# Minibinder changes against ribonuclease P protein component 4

The target was ribonuclease P protein component 4 from the TACK group.

Target sequence: MGFKVKRRRIDKRSVAEELMKLMTLSLNHGGNLKLADRYVELARGLSMKSRVRITKRMKHFICRGCKRVLIPGVTARFRVRTKREKHIAVTCLRCGHIHRRILP

Starting binder sequence: QRLMSEEEIRSKILEILSIYYKMIKESKSDEEEDRINRAMEKKYEELRKEAGISRMEFGPLQLDVMMEFLASQ

Structure prediction before any mutation:
């Protein structure tokens, strides 16, 4: 392998692993909401710069309204709704945004 | 500290959901539906504590199972 000095290509697998680390730190931080929100902020920033997406499963932790962490029973409330259409309503208790997960 | 496997946690989430979903479908008012949802929420918190995992670990498992279950209905 020769030595190369050129514009760095983003290694998407490495970035995806870093995104997973940041989201895991948020999930395992033990209730310090400011720090948990900071980890989410860092993950979102990395995702935007690298153009590597945060997984859909992890995005369930991020409020689309205020961009802060959604923690069921703490900062978010889950409700099963069956009238009209079956779906899951996830309400951010901080900003009030409701995330409706409607199924085909 | 985790006290249950992911597979066991998912199975118990589904068990709770199947019971409470039936009750939600049979409910006669928005108030009754909300009351049943609050009871289900309490059962999930009890399961989370029993499993020994954080709310951040539990939430995605709960959502995955709920989405799969509702899609199969």
């Amino acid at each position: 392998m020769g030595f190369k000095v050129k514009r760095r290509r983003i290694d998407k697998r490495s970035v995806a692993e870093e995104l997973m680390k940041l989201m895991t730190l948020s999930l395992n931080h033990g209730g310090n909401l400011k720090l948990a929100d900071r980890y989410v902020e860092l993950a979102r920033g990395l995702s935007m710069k690298s153009r590597v997406r945060i997984t859909k499963r992890m995005k369930h932790f991020i409020c689309r309204g205020c961009k802060r962490v959604l923690i069921p029973g703490v900062t978010a409330r889950f409700r099963v709704r069956t009238k009209r259409e079956k779906h899951i309503a996830v309400t951010c208790l901080r900003c009030g945004h409701i995330h409706r997960r409607i199924l085909p | 500290q985790r006290l249950m496997s992911e597979e066991e946690i998912r199975s118990k989430i589904l068990e709770i959901l199947s019971i409470y979903y039936k009750m939600i479908k049979e409910s006669k008012s928005d108030e009754e539906e909300d009351r049943i949802n609050r009871a289900m929420e309490k059962k999930y918190e009890e399961l989370r504590k029993e499993a020994g995992i954080s709310r951040m670990e539990f939430g995605p498992l709960q959502l995955d199972v709920m989405m799969e279950f509702l899609a199969s209905q």

All structures and binding outcomes here were computed predictions, and none was checked by experiment.

## Contacts with the target's arginines and lysines

The first design put glutamate in place of Asp64, a residue in binder helix 3 that formed a salt bridge with the target's Arg57. The predicted effect was that binding became neither stronger nor weaker, so the starting design stayed. Glu64 kept the bridge, and binder Lys25 gained a backbone hydrogen bond to target Lys83. The flexible arginine could apparently meet an acid of either length.

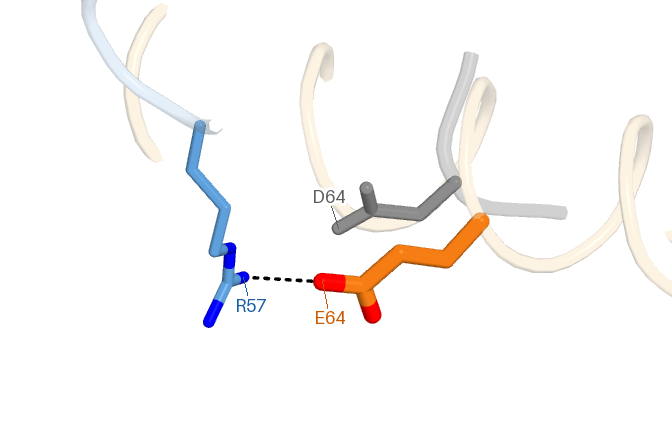
Glutamate (new side chain, orange) in place of binder Asp64 (old side chain, gray), with Arg57 of the target (blue). Throughout, dashed lines are the polar contacts of just the one model drawn; a bond that most other predictions lack is treated as absent in the text.

Next came tryptophan in place of Gln73, which ended the binder's tail and only grazed target Lys86. With this change, the binder was expected to bind about as tightly, and glutamine stayed. Trp73 lay against Lys86 and made a backbone hydrogen bond to it, but contacts from a potentially mobile chain end may have been worth little.

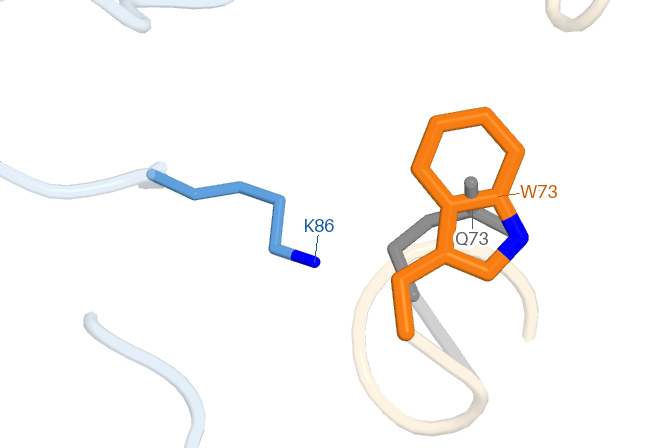
Tryptophan in place of binder Gln73 beside target Lys86, with the old binder laid onto the new pose.

In binder helix 2, isoleucine went in place of Arg38, which had minimal contact with target Arg79. The predicted verdict was steady binding, and the change was dropped. Ile38 hardly reached Arg79 either, suggesting a peripheral position. Elsewhere, binder Met67 lost its contact with target Arg101.

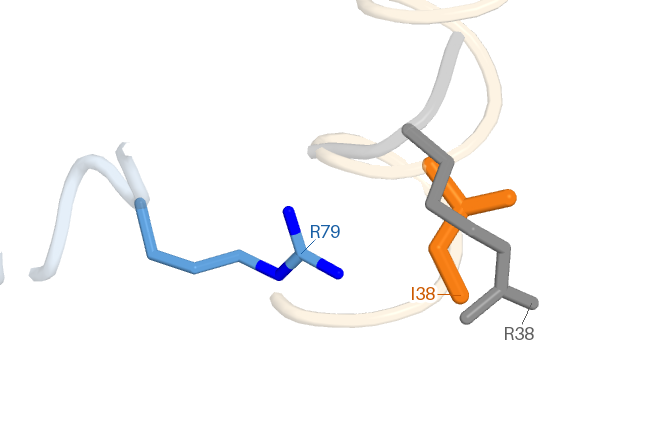
Isoleucine in place of binder Arg38, near target Arg79.

One turn along, aspartate in place of Glu41 shortened a binder side chain that formed a salt bridge with target Arg79. Judged against the best design so far, it made no clear difference to modelled binding and was not kept. The Met67 contact with target Arg101 was again lost, but Asp41 still reached Arg79, so charge probably mattered more than length.

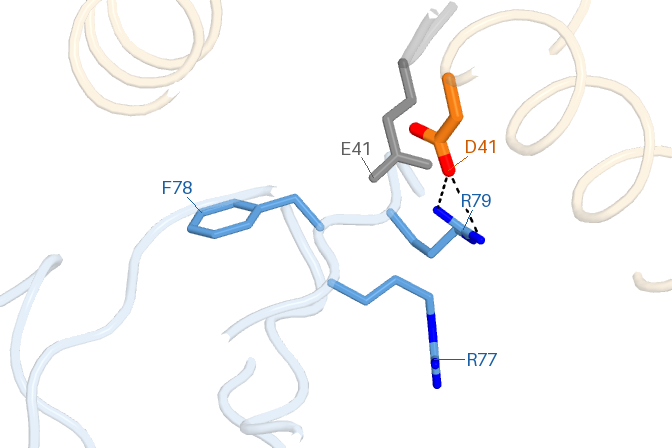
Aspartate in place of binder Glu41, with target Arg77, Phe78 and Arg79.

Serine was tried in place of Pro60, which rested against target Arg57 and Phe61 from binder helix 3. The computed result was much the same binding, so proline remained. Ser60 only brushed Phe61. Either the proline's packing contributed little, or restoring a backbone NH to the helix may have offset its loss.

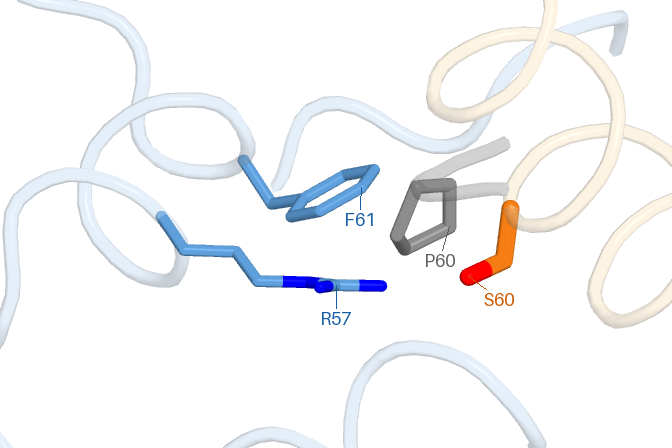
Serine in place of binder Pro60, with target Arg57 and Phe61.

## Helix 1 of the binder

Lysine went in place of Ile24, which sat against Val80 and Thr82 of the target. With lysine there, the binder was expected to bind less tightly, and isoleucine was retained. The complex could not be modelled with confidence, leaving the new contacts unknown. A plausible reason was that a flexible, charged side chain made a poor substitute for a branched hydrocarbon over the nonpolar valine.

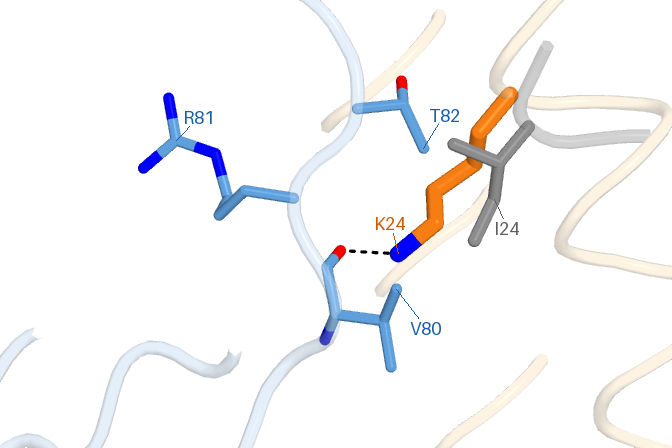
Lysine in place of binder Ile24, with target Val80, Arg81 and Thr82.

Alanine in place of Arg10 removed a positive binder charge that lay close to the target's likewise positive Arg57. The computed verdict was that binding held steady, and the starting design remained the best so far. Ala10 made no consistent contact with the target. Any repulsion between the arginines had probably been mild, perhaps because water screened it.

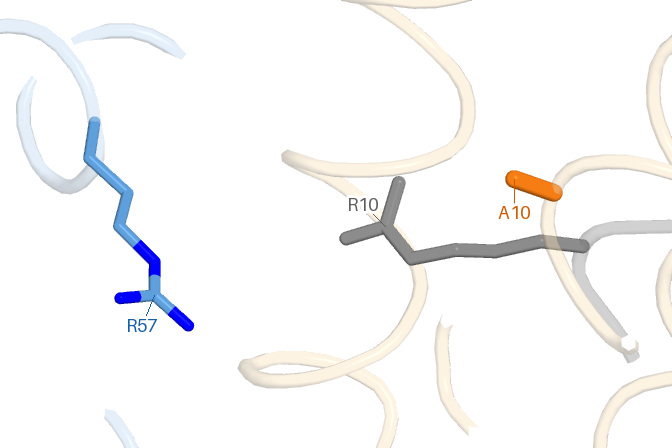
Alanine in place of binder Arg10, with target Arg57.

## The binder's tail and helix 3

In the binder's tail, phenylalanine went in place of Leu70, which touched target Ile88 and Leu103 and made a backbone hydrogen bond to target Lys86. Compared with the best design so far, this improved predicted binding, and it was carried forward. Phe70 gave up the hydrogen bond but reached target Val80 as well as Ile88 and Leu103.

The larger ring may have covered this nonpolar patch more fully, although shifts elsewhere could also have contributed. Binder Met56 gained contact with target Leu33, and binder Gln62 and Leu63 with target Pro72. Meanwhile, binder Tyr21 and Pro60 came away from target Thr82 and Phe61, respectively.

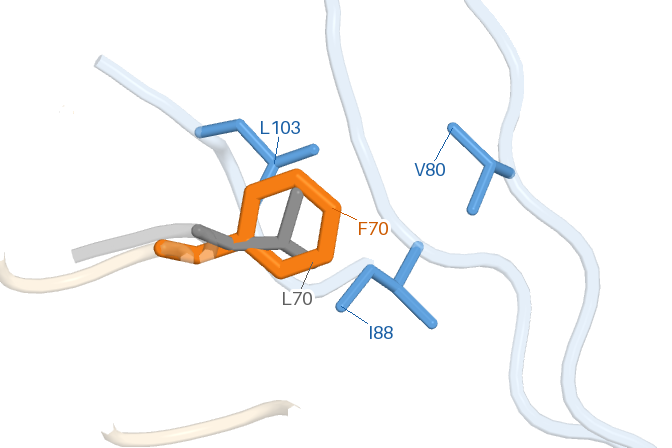
Phenylalanine in place of binder Leu70, with target Val80, Ile88 and Leu103 and the old binder laid onto the new pose.

The Phe70 design then received lysine in place of Leu63, a helix 3 residue nestled among target Phe61, Pro72 and Phe78. The predicted effect was weaker binding, and leucine stayed. Lys63 still touched both phenylalanines and hydrogen-bonded to the backbone of target His60, but it lost Pro72 and lay near target Arg101. The new bond probably could not pay for putting a charge in nonpolar surroundings beside another positive group.

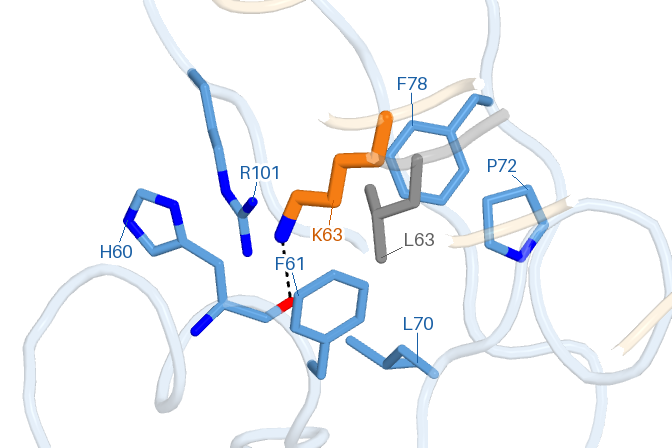
Lysine in place of binder Leu63, with target His60, Phe61, Pro72, Phe78 and Arg101.

## Around target Arg81, Lys83 and Ile71

Glutamate in place of Asp34 lengthened an acid in binder helix 2 that paired with target Arg81. The binder was expected to hold on just as tightly, and the change was set aside. Glu34 formed salt bridges with both Arg79 and Arg81 of the target and also leaned on Arg79. The extra pairing may have only repaid the cost of ordering a longer side chain and displacing water.

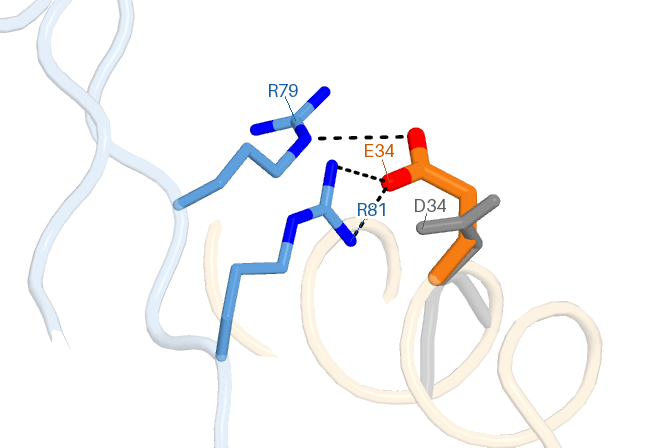
Glutamate in place of binder Asp34, with target Arg79 and Arg81.

Another design had isoleucine in place of binder Pro60, which by now contacted target Leu27. The modelled verdict was unchanged binding, so proline stayed. Ile60 touched target Ile71 as well as Leu27, while binder Met66 lost contact with target Ile88. Together with the serine result, this suggested a position tolerant of quite different side chains.

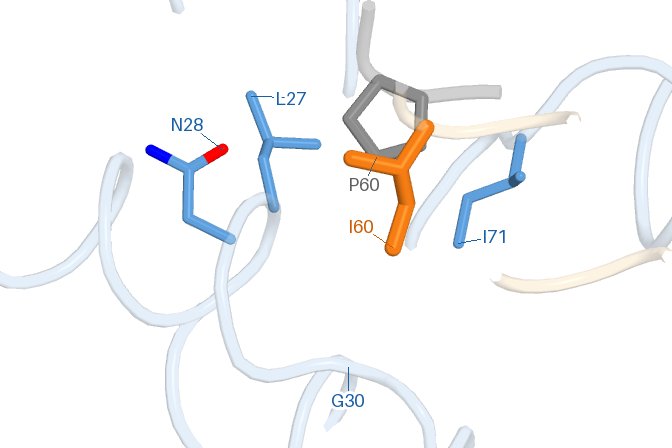
Isoleucine in place of binder Pro60, with target Leu27, Asn28, Gly30 and Ile71.

In the loop after binder helix 1, lysine went in place of Ser27, which held target Lys83 through backbone and side-chain hydrogen bonds. Relative to the best design so far, this diminished predicted binding and was discarded. Lys27 hydrogen-bonded to target Thr82 instead. Binder Asp30 gained a salt bridge to Lys83, but binder Ile24 and Glu33 lost their contacts with that residue, and binder Leu63 left target Phe78. The small serine seemed to permit a close fit between the loops that lysine disturbed.

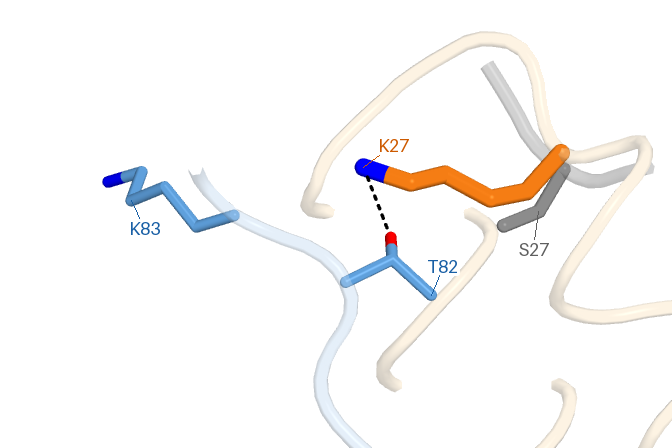
Lysine in place of binder Ser27, with target Thr82 and Lys83.

Asparagine in place of binder Asp34 removed the negative charge from its salt bridge with target Arg81. Binding was predicted to get neither stronger nor weaker, and aspartate remained. Asn34 made a hydrogen bond to Arg81. Since aspartate, glutamate and asparagine all fared alike, a charge did not appear necessary here.

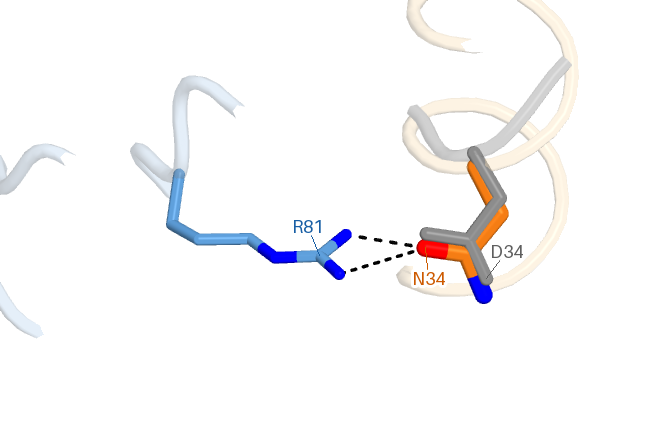
Asparagine in place of binder Asp34, beside target Arg81.

Early in binder helix 3, phenylalanine went in place of Met56, which lay against target Gly31, Leu33, Ile71 and Val74. With this change, the binder was expected to bind less tightly, so methionine was kept. Phe56 retained those neighbours and added target His29, but binder Gln62 lost target Pro72 and binder Met67 lost target Arg57. The rigid ring may have nudged the helix out of position where flexible methionine could adapt.

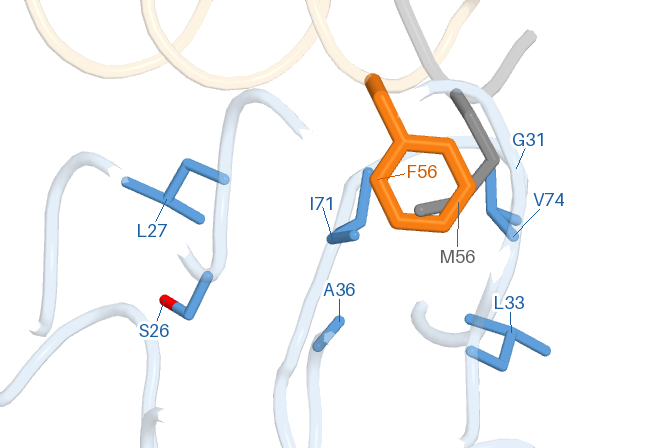
Phenylalanine in place of binder Met56, with target residues including Leu27, Gly31, Leu33, Ile71 and Val74.

## Around target Arg101

Histidine was tried in place of Phe70, the binder tail residue covering target Val80, Ile88 and Leu103. The predicted verdict was improved binding, and this became the best design so far. His70 left that patch and only skimmed target Arg101, so its own contacts did not explain the gain.

Binder Tyr21 now reached target Leu103, and binder Met40 reached target Phe78. In helix 3, Gln62, Leu63 and Met67 lost their respective contacts with target Pro72, Phe78 and Arg57, while binder Arg10 again approached Arg57. Releasing the tail may have let helices 1 and 2 settle better on the nonpolar surface.

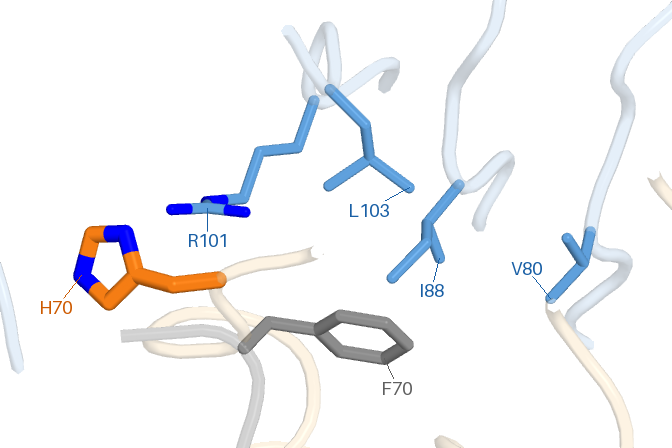
Histidine in place of binder Phe70, with target Val80, Ile88, Arg101 and Leu103.

The His70 design then received lysine in place of Leu63, which here touched target Phe61 and Pro72. Judged against the best design so far, this greatly diminished predicted binding and was not kept. Lys63 contacted target His60, Phe61, Pro72 and Phe78 and hydrogen-bonded to the His60 backbone, but its charge again sat near target Arg101. Binder Met40 lost target Phe78 and Val80, and binder Tyr44 lost Phe78 too. This disruption of helix 2 packing may explain why the penalty was larger than before.

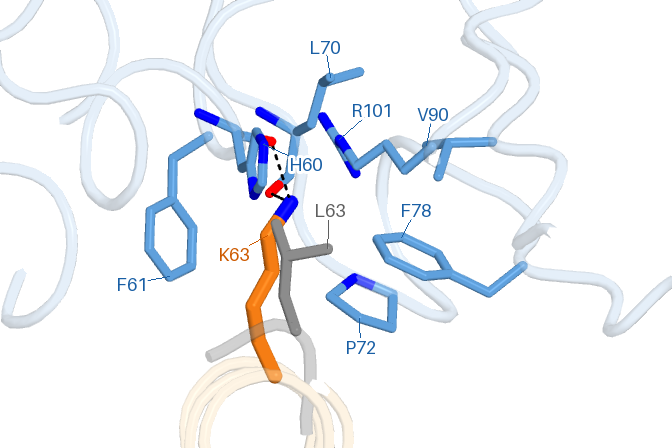
Lysine in place of Leu63 in the His70 binder, with target His60, Phe61, Pro72, Phe78, Val90 and Arg101.

## The whole interface

The best design overall differed from the start only by histidine in place of Leu70, reached by way of phenylalanine. It was predicted to bind far better than the starting binder, and its interface was modelled with confidence.

Final binder sequence: QRLMSEEEIRSKILEILSIYYKMIKESKSDEEEDRINRAMEKKYEELRKEAGISRMEFGPLQLDVMMEFHASQ

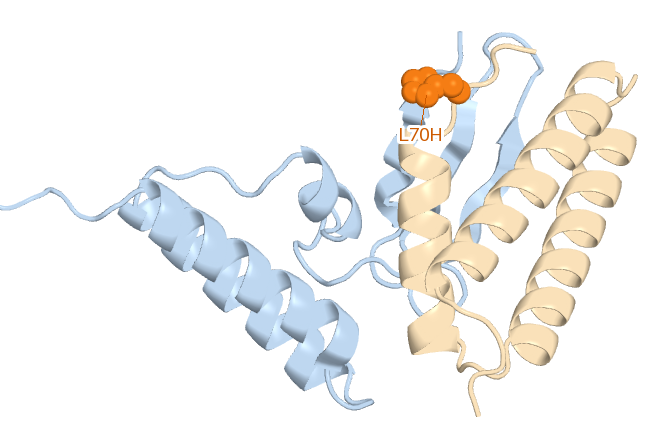
The final complex, with the target pale blue, the binder pale orange and the histidine in place of binder Leu70 as orange spheres.

The predictions favored a binder that kept its nonpolar side chains at three sites: Ile24 on target Val80 and Thr82, Met56 on target Leu33, Ile71 and Val74, and Leu63 on target Phe61 and Pro72. They also favored a small hydrogen-bonding residue at binder position 27, facing target Lys83. At position 70, histidine beat phenylalanine, which beat leucine, possibly through the seating of the whole binder. Binder Tyr21, Met40, Tyr44 and Met66 added packing around target Phe78 and Val80, but were never varied.

Binder acids at positions 33, 34, 41 and 64 faced target Arg81, Arg79 and Arg57. Length made little difference at the latter three, and position 34 also accepted a neutral amide. Binder positions 10, 38, 60 and 73 tolerated the changes tried. The predictions argued against lysine at 24, 27 and especially 63, and against phenylalanine at 56, even where the new side chain touched more of the target.